Client: The target is an archaeal HTH asnC-type domain-containing protein. Its site offers a strand edge with free backbone hydrogen-bonding groups, beside a helix that mixes greasy and acidic side chains. How can an 80-residue minibinder satisfy both?

Target sequence: MDETDATIIKLLTANARTSFRKIARDLGVSPDTVISRYQALHEQGVIRGSTVVLDPKKIGYKGMAAFMIDTSPTNVIATESSASEESSYILETLIKMPDIILATKTVGDHDMLAIAVIKDVEHLIETGENIAKISGVKDLQVSFWVEKAELHPKYFII

Starting binder: MKFEDYKKKFKGADGLPYRFEEDYANQIAKEIVERYLKRGWTVEVEPRYRGRFREIRIYARNEKTGKKISYEIIHIDDDR

Co-folded model of the target and the binder:
């Protein structure tokens, strides 16, 4: 990835609706060059797509919660391959759940983290119980932010 | 066990009875406690203050399965 590609990403990160003609003028290249570079970035998976950024409170969400997840092996003869497969299963299950906006493996006091937007207390509890039901999940620690949840998606890591 | 009976067991940071109805974070904590008590879980509540953050910690244990879910409700006081 060169400086031309980096500039394209920077401009689209600031405003994904920035036209390729404007980007081309800023770079001093042809619009066809920008189109070609964007297509390559998309095919390589560097640019996964674009979307709207919403205020969750204005569409019915009351807050956000972080679920710190402790896991345990479900197989008494655990191997590194078996443990990796269990972690991948839990992660894939989390990502498919409604209103989970982030799921990742972690290092430290907990094994995994999931972040969700939360409509109300019933939704908070149901989400926690649904996570706790996933095979391999032992315990949860849930942090629920009320009144002020600020999300500023300048970069996404998927 | 009903929530009214259960709330008598909890003390605030000042040692006085915990006032579940006092503000929004306390009402959220009350709702969590009520729902877990109705499900037959064992519940403990631990209120804390950390600067301008008020934390309410809730520890729920399912005695049949041994599973634990803990909640930390963070309320940021509005400065403005």
């Amino acid at each position: 990835m060169d400086e031309t590609d980096a500039t394209i990403i920077k401009l689209l990160t600031a405003n994904a609706r920035t036209s390729f003609r404007k980007i081309a003028r800023d770079l001093g290249v042809s619009p066809d060059t920008v189109i070609s570079r964007y297509q390559a970035l998309h095919e390589q998976g560097v640019i996964r797509g674009s979307t709207v950024v919403l205020d969750p409170k204005k569409i019915g969400y009351k807050g956000m919660a972080a679920f710190m997840i402790d896991t345990s092996p479900t197989n008494v003869i655990a191997t590194e391959s078996s443990a990796s497969e269990e972690s991948s299963y839990i992660l894939e299950t989390l990502i498919k759940m409604p209103d989970i906006i982030l799921a990742t493996k972690t290092v430290g006091d907990h094994d995994m983290l999931a972040i969700a937007v939360i409509k109300d207390v019933e939704h908070l509890i149901e989400t926690g119980e649904n996570i706790a039901k996933i095979s391999g999940v032992k315990d949860l620690q849930v942090s629920f932010w009320v009144e002020k949840a600020e999300l500023h998606p300048k970069y996404f890591i998927i | 066990m009903k929530f009214e009976d259960y709330k008598k067991k909890f003390k605030g940071a000042d040692g006085l009875p915990y006032r579940f109805e006092e503000d929004y974070a306390n009402q959220i904590a009350k709702e969590i406690v009520e729902r877990y008590l109705k499900r037959g879980w064992t519940v403990e509540v631990e209120p804390r203050y950390r600067g301008r953050f008020r934390e309410i910690r809730i520890y729920a244990r399912n005695e049949k399965t041994g599973k634990k879910i803990s909640y930390e409700i963070i309320h940021i006081d509005d400065d403005r």

Consultant: Every structure and outcome here is computed, and none rests on a binding measurement. Binder strand 3 pairs with the target strand from Leu140 to Phe144, while binder helix 3 covers the target's Val121 and Ile125. Each mutant carries one substitution in the binder and is compared with the baseline, the best design so far.

Client: Take aspartate 78 to tryptophan, in a loop that grazes the target's Lys148. What happens to binding?

Consultant: It is predicted to be unchanged. The indole rests against Lys148, apparently too peripheral a contact to matter.

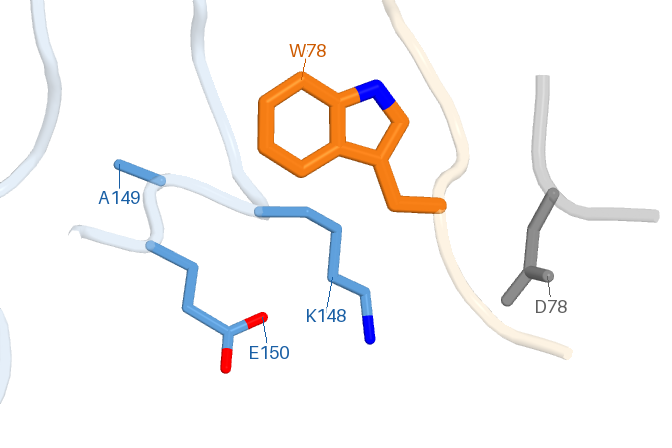
Aspartate 78 to tryptophan near the target's Lys148, Ala149 and Glu150, with the old binder overlaid on the new pose (old side chain gray, new orange, target blue). The close-ups each come from a single predicted structure, whose polar contacts are dashed; some don't hold up in repeat predictions, and the text doesn't count them.

Client: Imagine glutamate 72 to serine. Its backbone hydrogen-bonds to the target's Val142 and Phe144. How would affinity compare?

Consultant: Predicted affinity is comparable. Both bonds survive, as main-chain bonds can with another side chain, and binder Ile73 gains contact with Phe144.

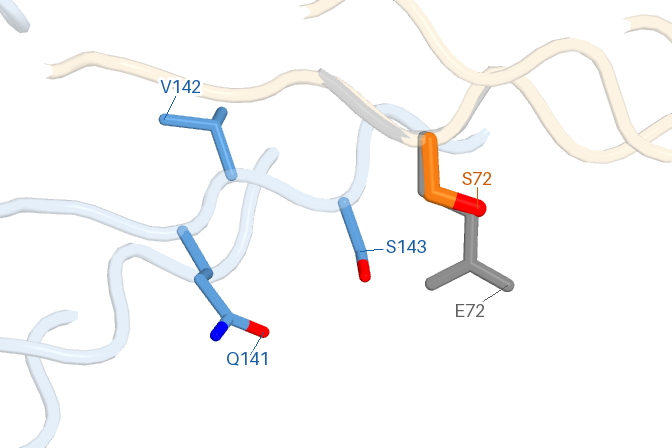
Glutamate 72 to serine, with the target's Gln141, Val142 and Ser143.

Client: Strand residue Ile69 touches the target's Glu129 and Leu140. Does isoleucine 69 to methionine enhance binding?

Consultant: No, modelled binding is unaltered. Methionine keeps Leu140 and trades Glu129 for Gly128, while binder Ile73 meets Phe144. One hydrophobic chain seems to stand in for another.

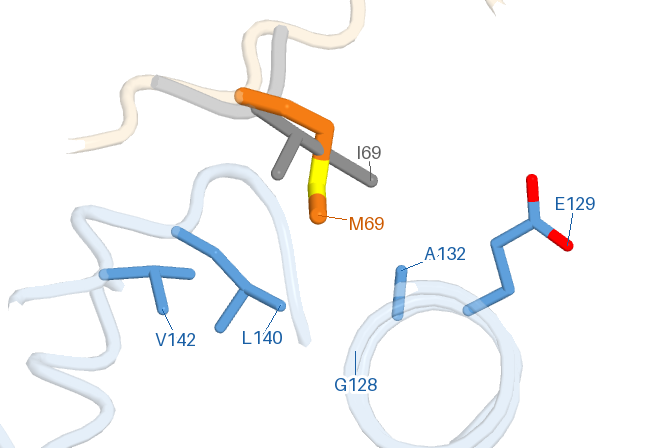
Isoleucine 69 to methionine, with the target's Gly128, Glu129, Ala132, Leu140 and Val142.

Client: Would glutamate 72 to isoleucine, at that backbone link to the target's Val142 and Phe144, outcompete the baseline?

Consultant: Plausibly not; the predictions are evenly matched. Isoleucine leans on the target's Gln141 but keeps only the Val142 bond, so gain and loss may cancel.

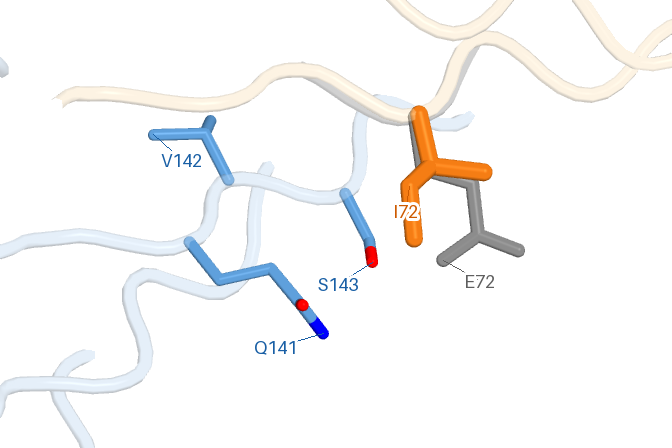
Glutamate 72 to isoleucine, with the target's Gln141, Val142 and Ser143.

Client: How does aspartate 78 to alanine compare, given that faint contact with the target's Lys148?

Consultant: It closely matches the baseline in the predictions. Alanine makes no lasting contact, suggesting the aspartate contributes little.

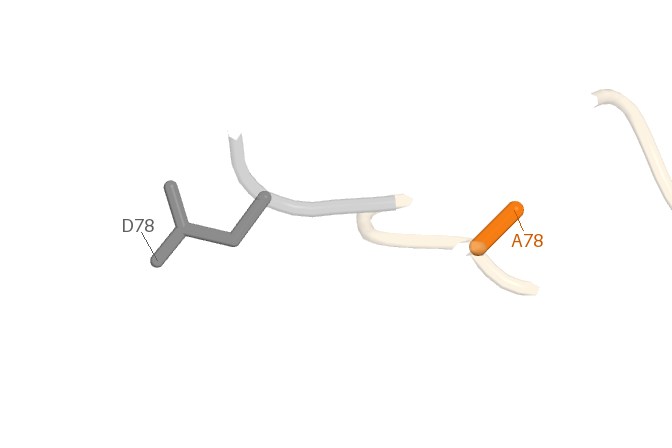
Aspartate 78 to alanine, old binder overlaid on the new pose, with no target residue near enough to draw.

Client: Ile74 pairs its backbone with the target's Phe144. Is isoleucine 74 to alanine favourable?

Consultant: It is predicted to be neutral. That bond disappears and alanine only brushes the target's Val146, though binder Ile73 picks up Phe144, which may compensate.

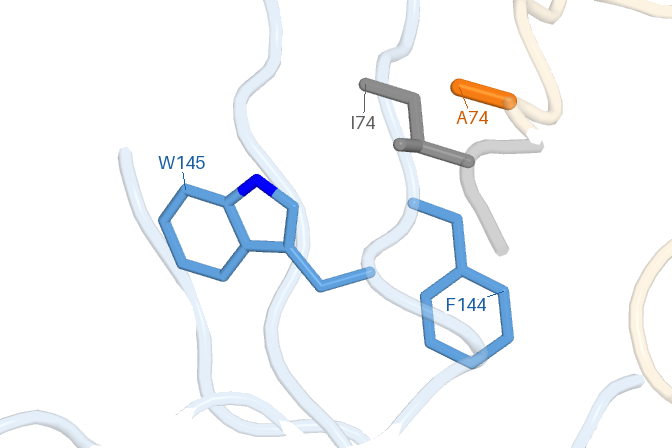
Isoleucine 74 to alanine, with the target's Phe144 and Trp145.

Client: What is the effect of aspartate 78 to arginine, reversing the charge that skims the target's Lys148?

Consultant: Computed binding is unchanged. Arginine finds no steady partner. Large, small and positive replacements all appear tolerated at this fringe position.

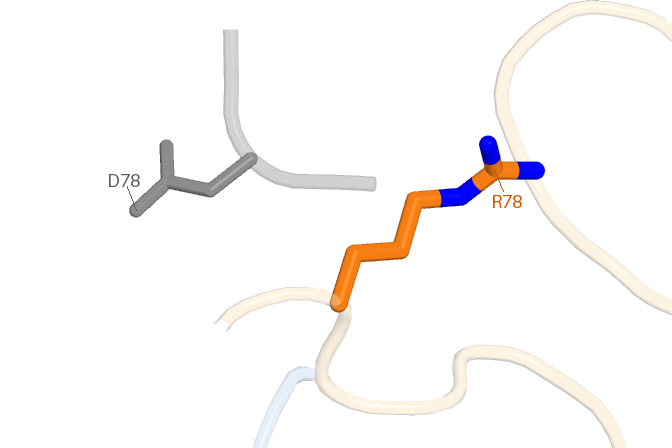
Aspartate 78 to arginine, old binder overlaid on the new pose, with no target residue near enough to draw.

Client: Helix residue Glu31 lies against the target's Val121. What affinity would glutamate 31 to aspartate give?

Consultant: Roughly the same predicted affinity. The shorter acid still reaches Val121, so the extra length seems dispensable. Binder Lys67 also settles against the target's Ala132.

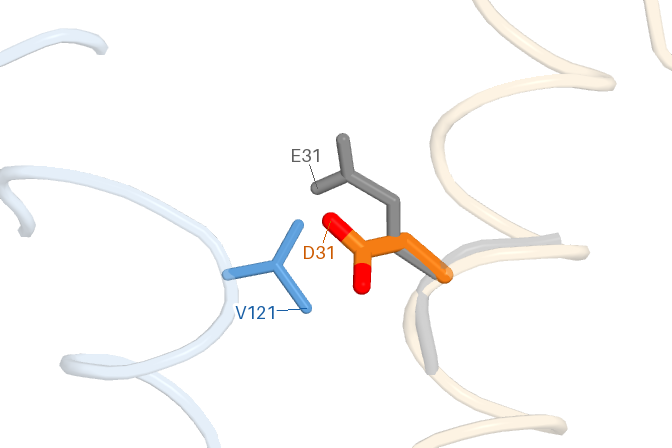
Glutamate 31 to aspartate, with the target's Val121.

Client: Strand residue His75 just brushes the target's Glu147. Does histidine 75 to isoleucine enhance binding?

Consultant: No, expected binding is unaltered. Isoleucine only grazes the target's Val146, probably burying little, and binder Ile28 loses touch with Val121.

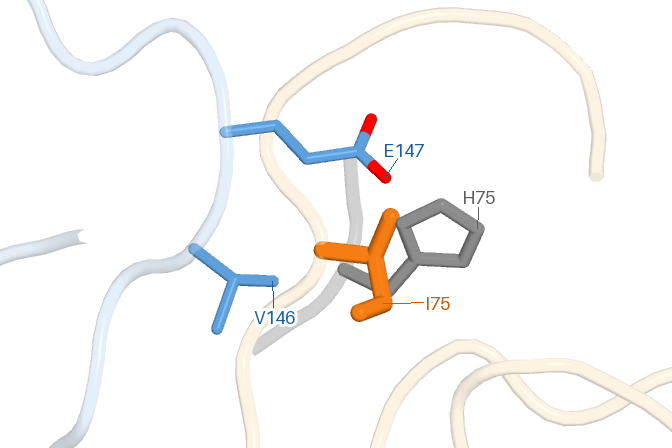
Histidine 75 to isoleucine, with the target's Val146 and Glu147.

Client: Helix residue Arg35 lies against the target's Ile125 and Glu122, forming a salt bridge with the latter. Would arginine 35 to histidine outcompete the baseline?

Consultant: Yes, it is predicted to, and it becomes the baseline. Histidine gives up Glu122, keeps Ile125, and both touches and hydrogen-bonds to the target's Glu129. Binder Tyr36 leaves Ile125, while Ile73 gains Phe144. A compact polar ring may suit this greasy and acidic spot better than a long, flexible cation.

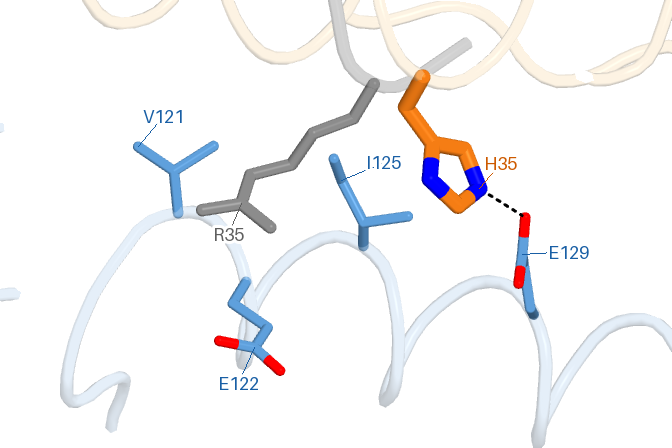
Arginine 35 to histidine, with the target's Val121, Glu122, Ile125 and Glu129.

Client: Helix residue Ile28 now sits against the target's Val121, Phe144 and Val146. How does isoleucine 28 to valine compare?

Consultant: Its modelled affinity matches the baseline closely. Valine loses Val146 but keeps the other two, which may suffice. Binder Asp78 also forms a salt bridge with the target's Lys148.

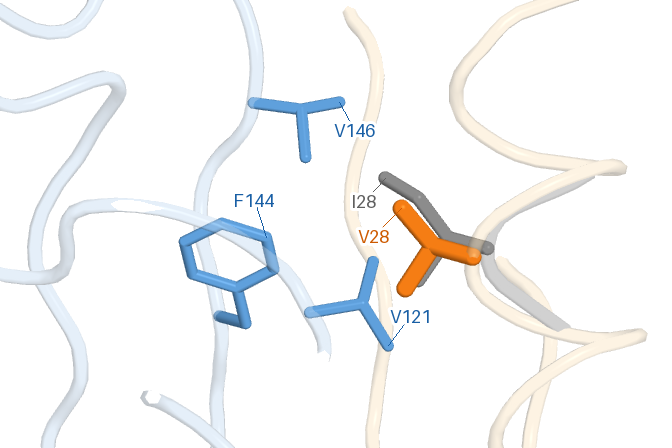
Isoleucine 28 to valine, with the target's Val121, Phe144 and Val146.

Client: Ser70 pairs its backbone with the target's Leu140 and Val142. Is serine 70 to isoleucine favourable?

Consultant: Neither favourable nor harmful, by prediction. The pairing holds, isoleucine meets the target's Gln141, and binder Glu72 touches and hydrogen-bonds to Ser143. The backbone probably does the real work here.

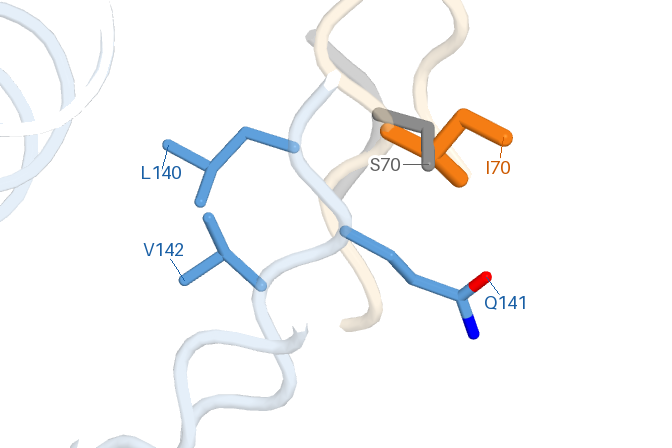
Serine 70 to isoleucine, with the target's Leu140, Gln141 and Val142.

Client: Strand residue Lys67 hydrogen-bonds to the backbone of the target's Ala132. What does lysine 67 to glutamine do?

Consultant: It improves predicted binding and is carried forward alongside His35. Glutamine keeps that bond and adds another to the backbone of the target's Lys138. Its amide can both donate and accept hydrogen bonds, which likely suits exposed main chain, and losing a positive charge near Lys138 may help.

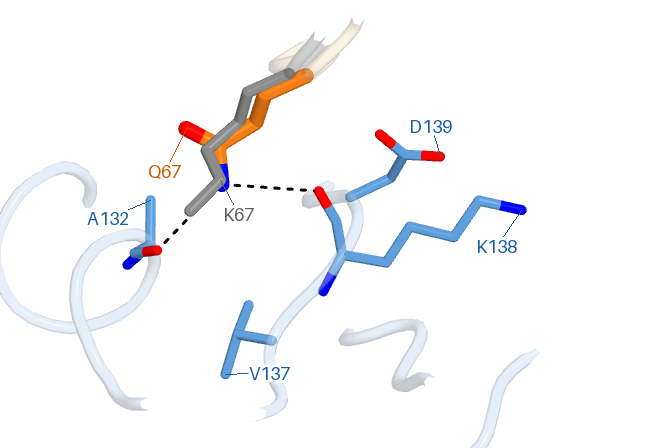
Lysine 67 to glutamine, with the target's Ala132, Val137, Lys138 and Asp139.

Client: Imagine tyrosine 24 to lysine, where the helix rests a ring on the target's Val146. How would affinity compare?

Consultant: Predicted affinity is higher, so this mutant becomes the baseline. Lysine lies along the target's Val146 and Glu147 and forms a salt bridge with the glutamate. Its hydrocarbon stem probably replaces the ring's packing while its tip adds charge attraction.

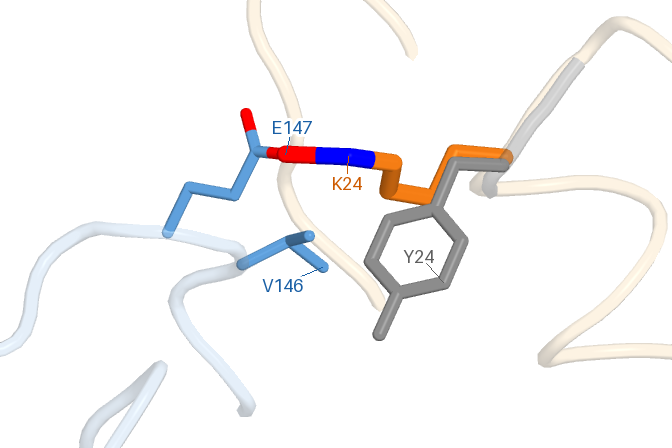
Tyrosine 24 to lysine, with the target's Val146 and Glu147.

Client: Ile74 now touches the target's Trp145 and pairs its backbone with Phe144 and Val146. Does isoleucine 74 to leucine enhance binding?

Consultant: No, computed binding is unaltered. Leucine preserves all those contacts, so the branching seems unimportant.

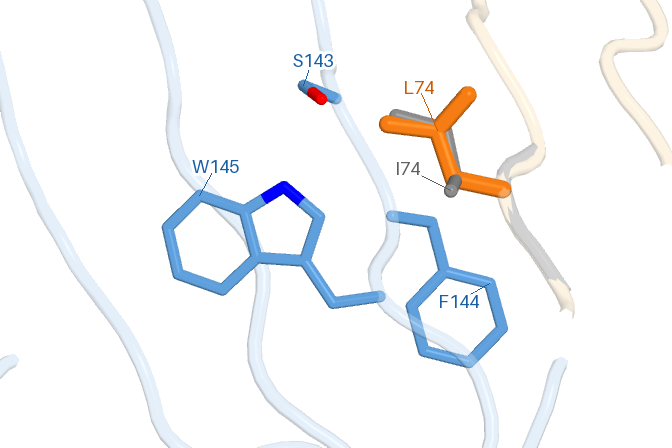
Isoleucine 74 to leucine, with the target's Ser143, Phe144 and Trp145.

Client: On this baseline, Ile69 touches the target's Leu140. Would isoleucine 69 to methionine outcompete it?

Consultant: Plausibly not; the predictions are level again. Methionine adds the target's Gly128, but binder Arg39 loses its salt bridge to Glu129 and Gln67 its bond to Ala132, perhaps offsetting any gain.

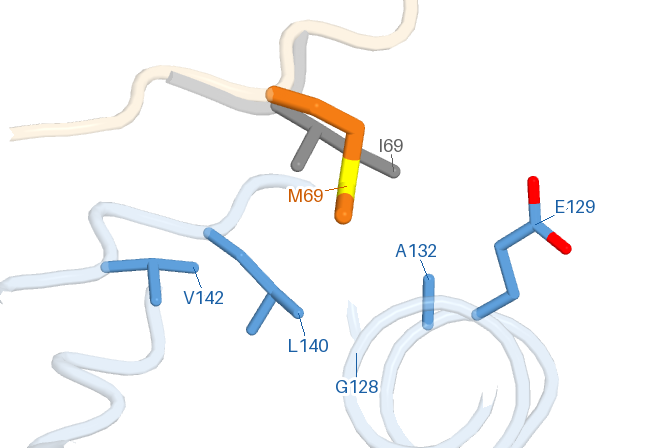
Isoleucine 69 to methionine, with the target's Gly128, Glu129, Ala132, Leu140 and Val142.

Client: His75 now rests on the target's Val146. How does histidine 75 to phenylalanine compare?

Consultant: It falls short in predicted affinity and is dropped. Phenylalanine only skims Val146, although binder Ile73 gains Phe144. The larger ring may fit poorly. Lost polarity alone is a doubtful explanation, since isoleucine is neutral on the starting design.

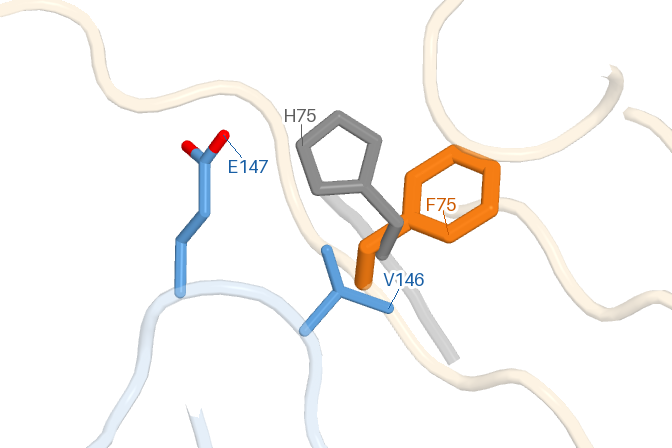
Histidine 75 to phenylalanine, with the target's Val146 and Glu147.

Client: Which design is best overall?

Consultant: The one combining arginine 35 to histidine, lysine 67 to glutamine and tyrosine 24 to lysine. It is predicted to bind far better than the start, with a confidently modelled interface.

Final binder: MKFEDYKKKFKGADGLPYRFEEDKANQIAKEIVEHYLKRGWTVEVEPRYRGRFREIRIYARNEKTGQKISYEIIHIDDDR

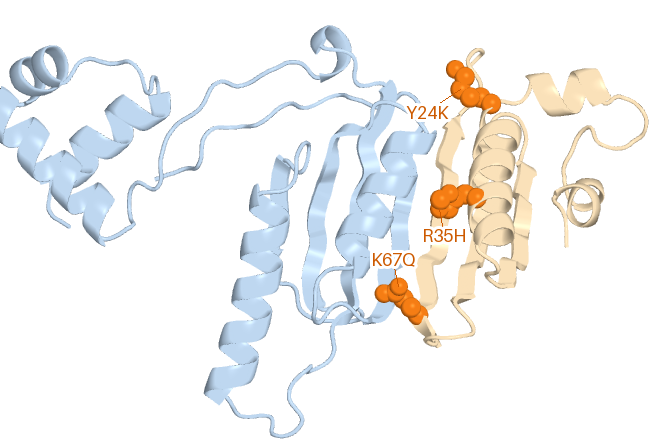
The whole final complex, target pale blue and binder pale orange, with side chains that differ from the start as orange spheres.

Client: What does this target want from a binder?

Consultant: The predictions favour a paired strand with hydrophobic cover beside it. Binder residues 68, 70, 72 and 74 pair with the target's backbone from Leu140 to Val146, and the last three tolerate the side chains tried. Binder Ile28 covers the target's Val121, Phe144 and Val146, Ile32 covers Ile125, Ile69 meets Leu140, and Tyr71 meets Leu124 and Val142, though positions 32 and 71 are untested.

The predicted gains come from polar groups around that core: histidine at binder position 35 for the target's Glu129, which binder Arg39 also engages, glutamine at 67 for the Ala132 and Lys138 backbone, and lysine at 24 for Glu147. They argue against phenylalanine at 75, and against expecting much from changing loop position 78 or adding greasy side chains along the strand.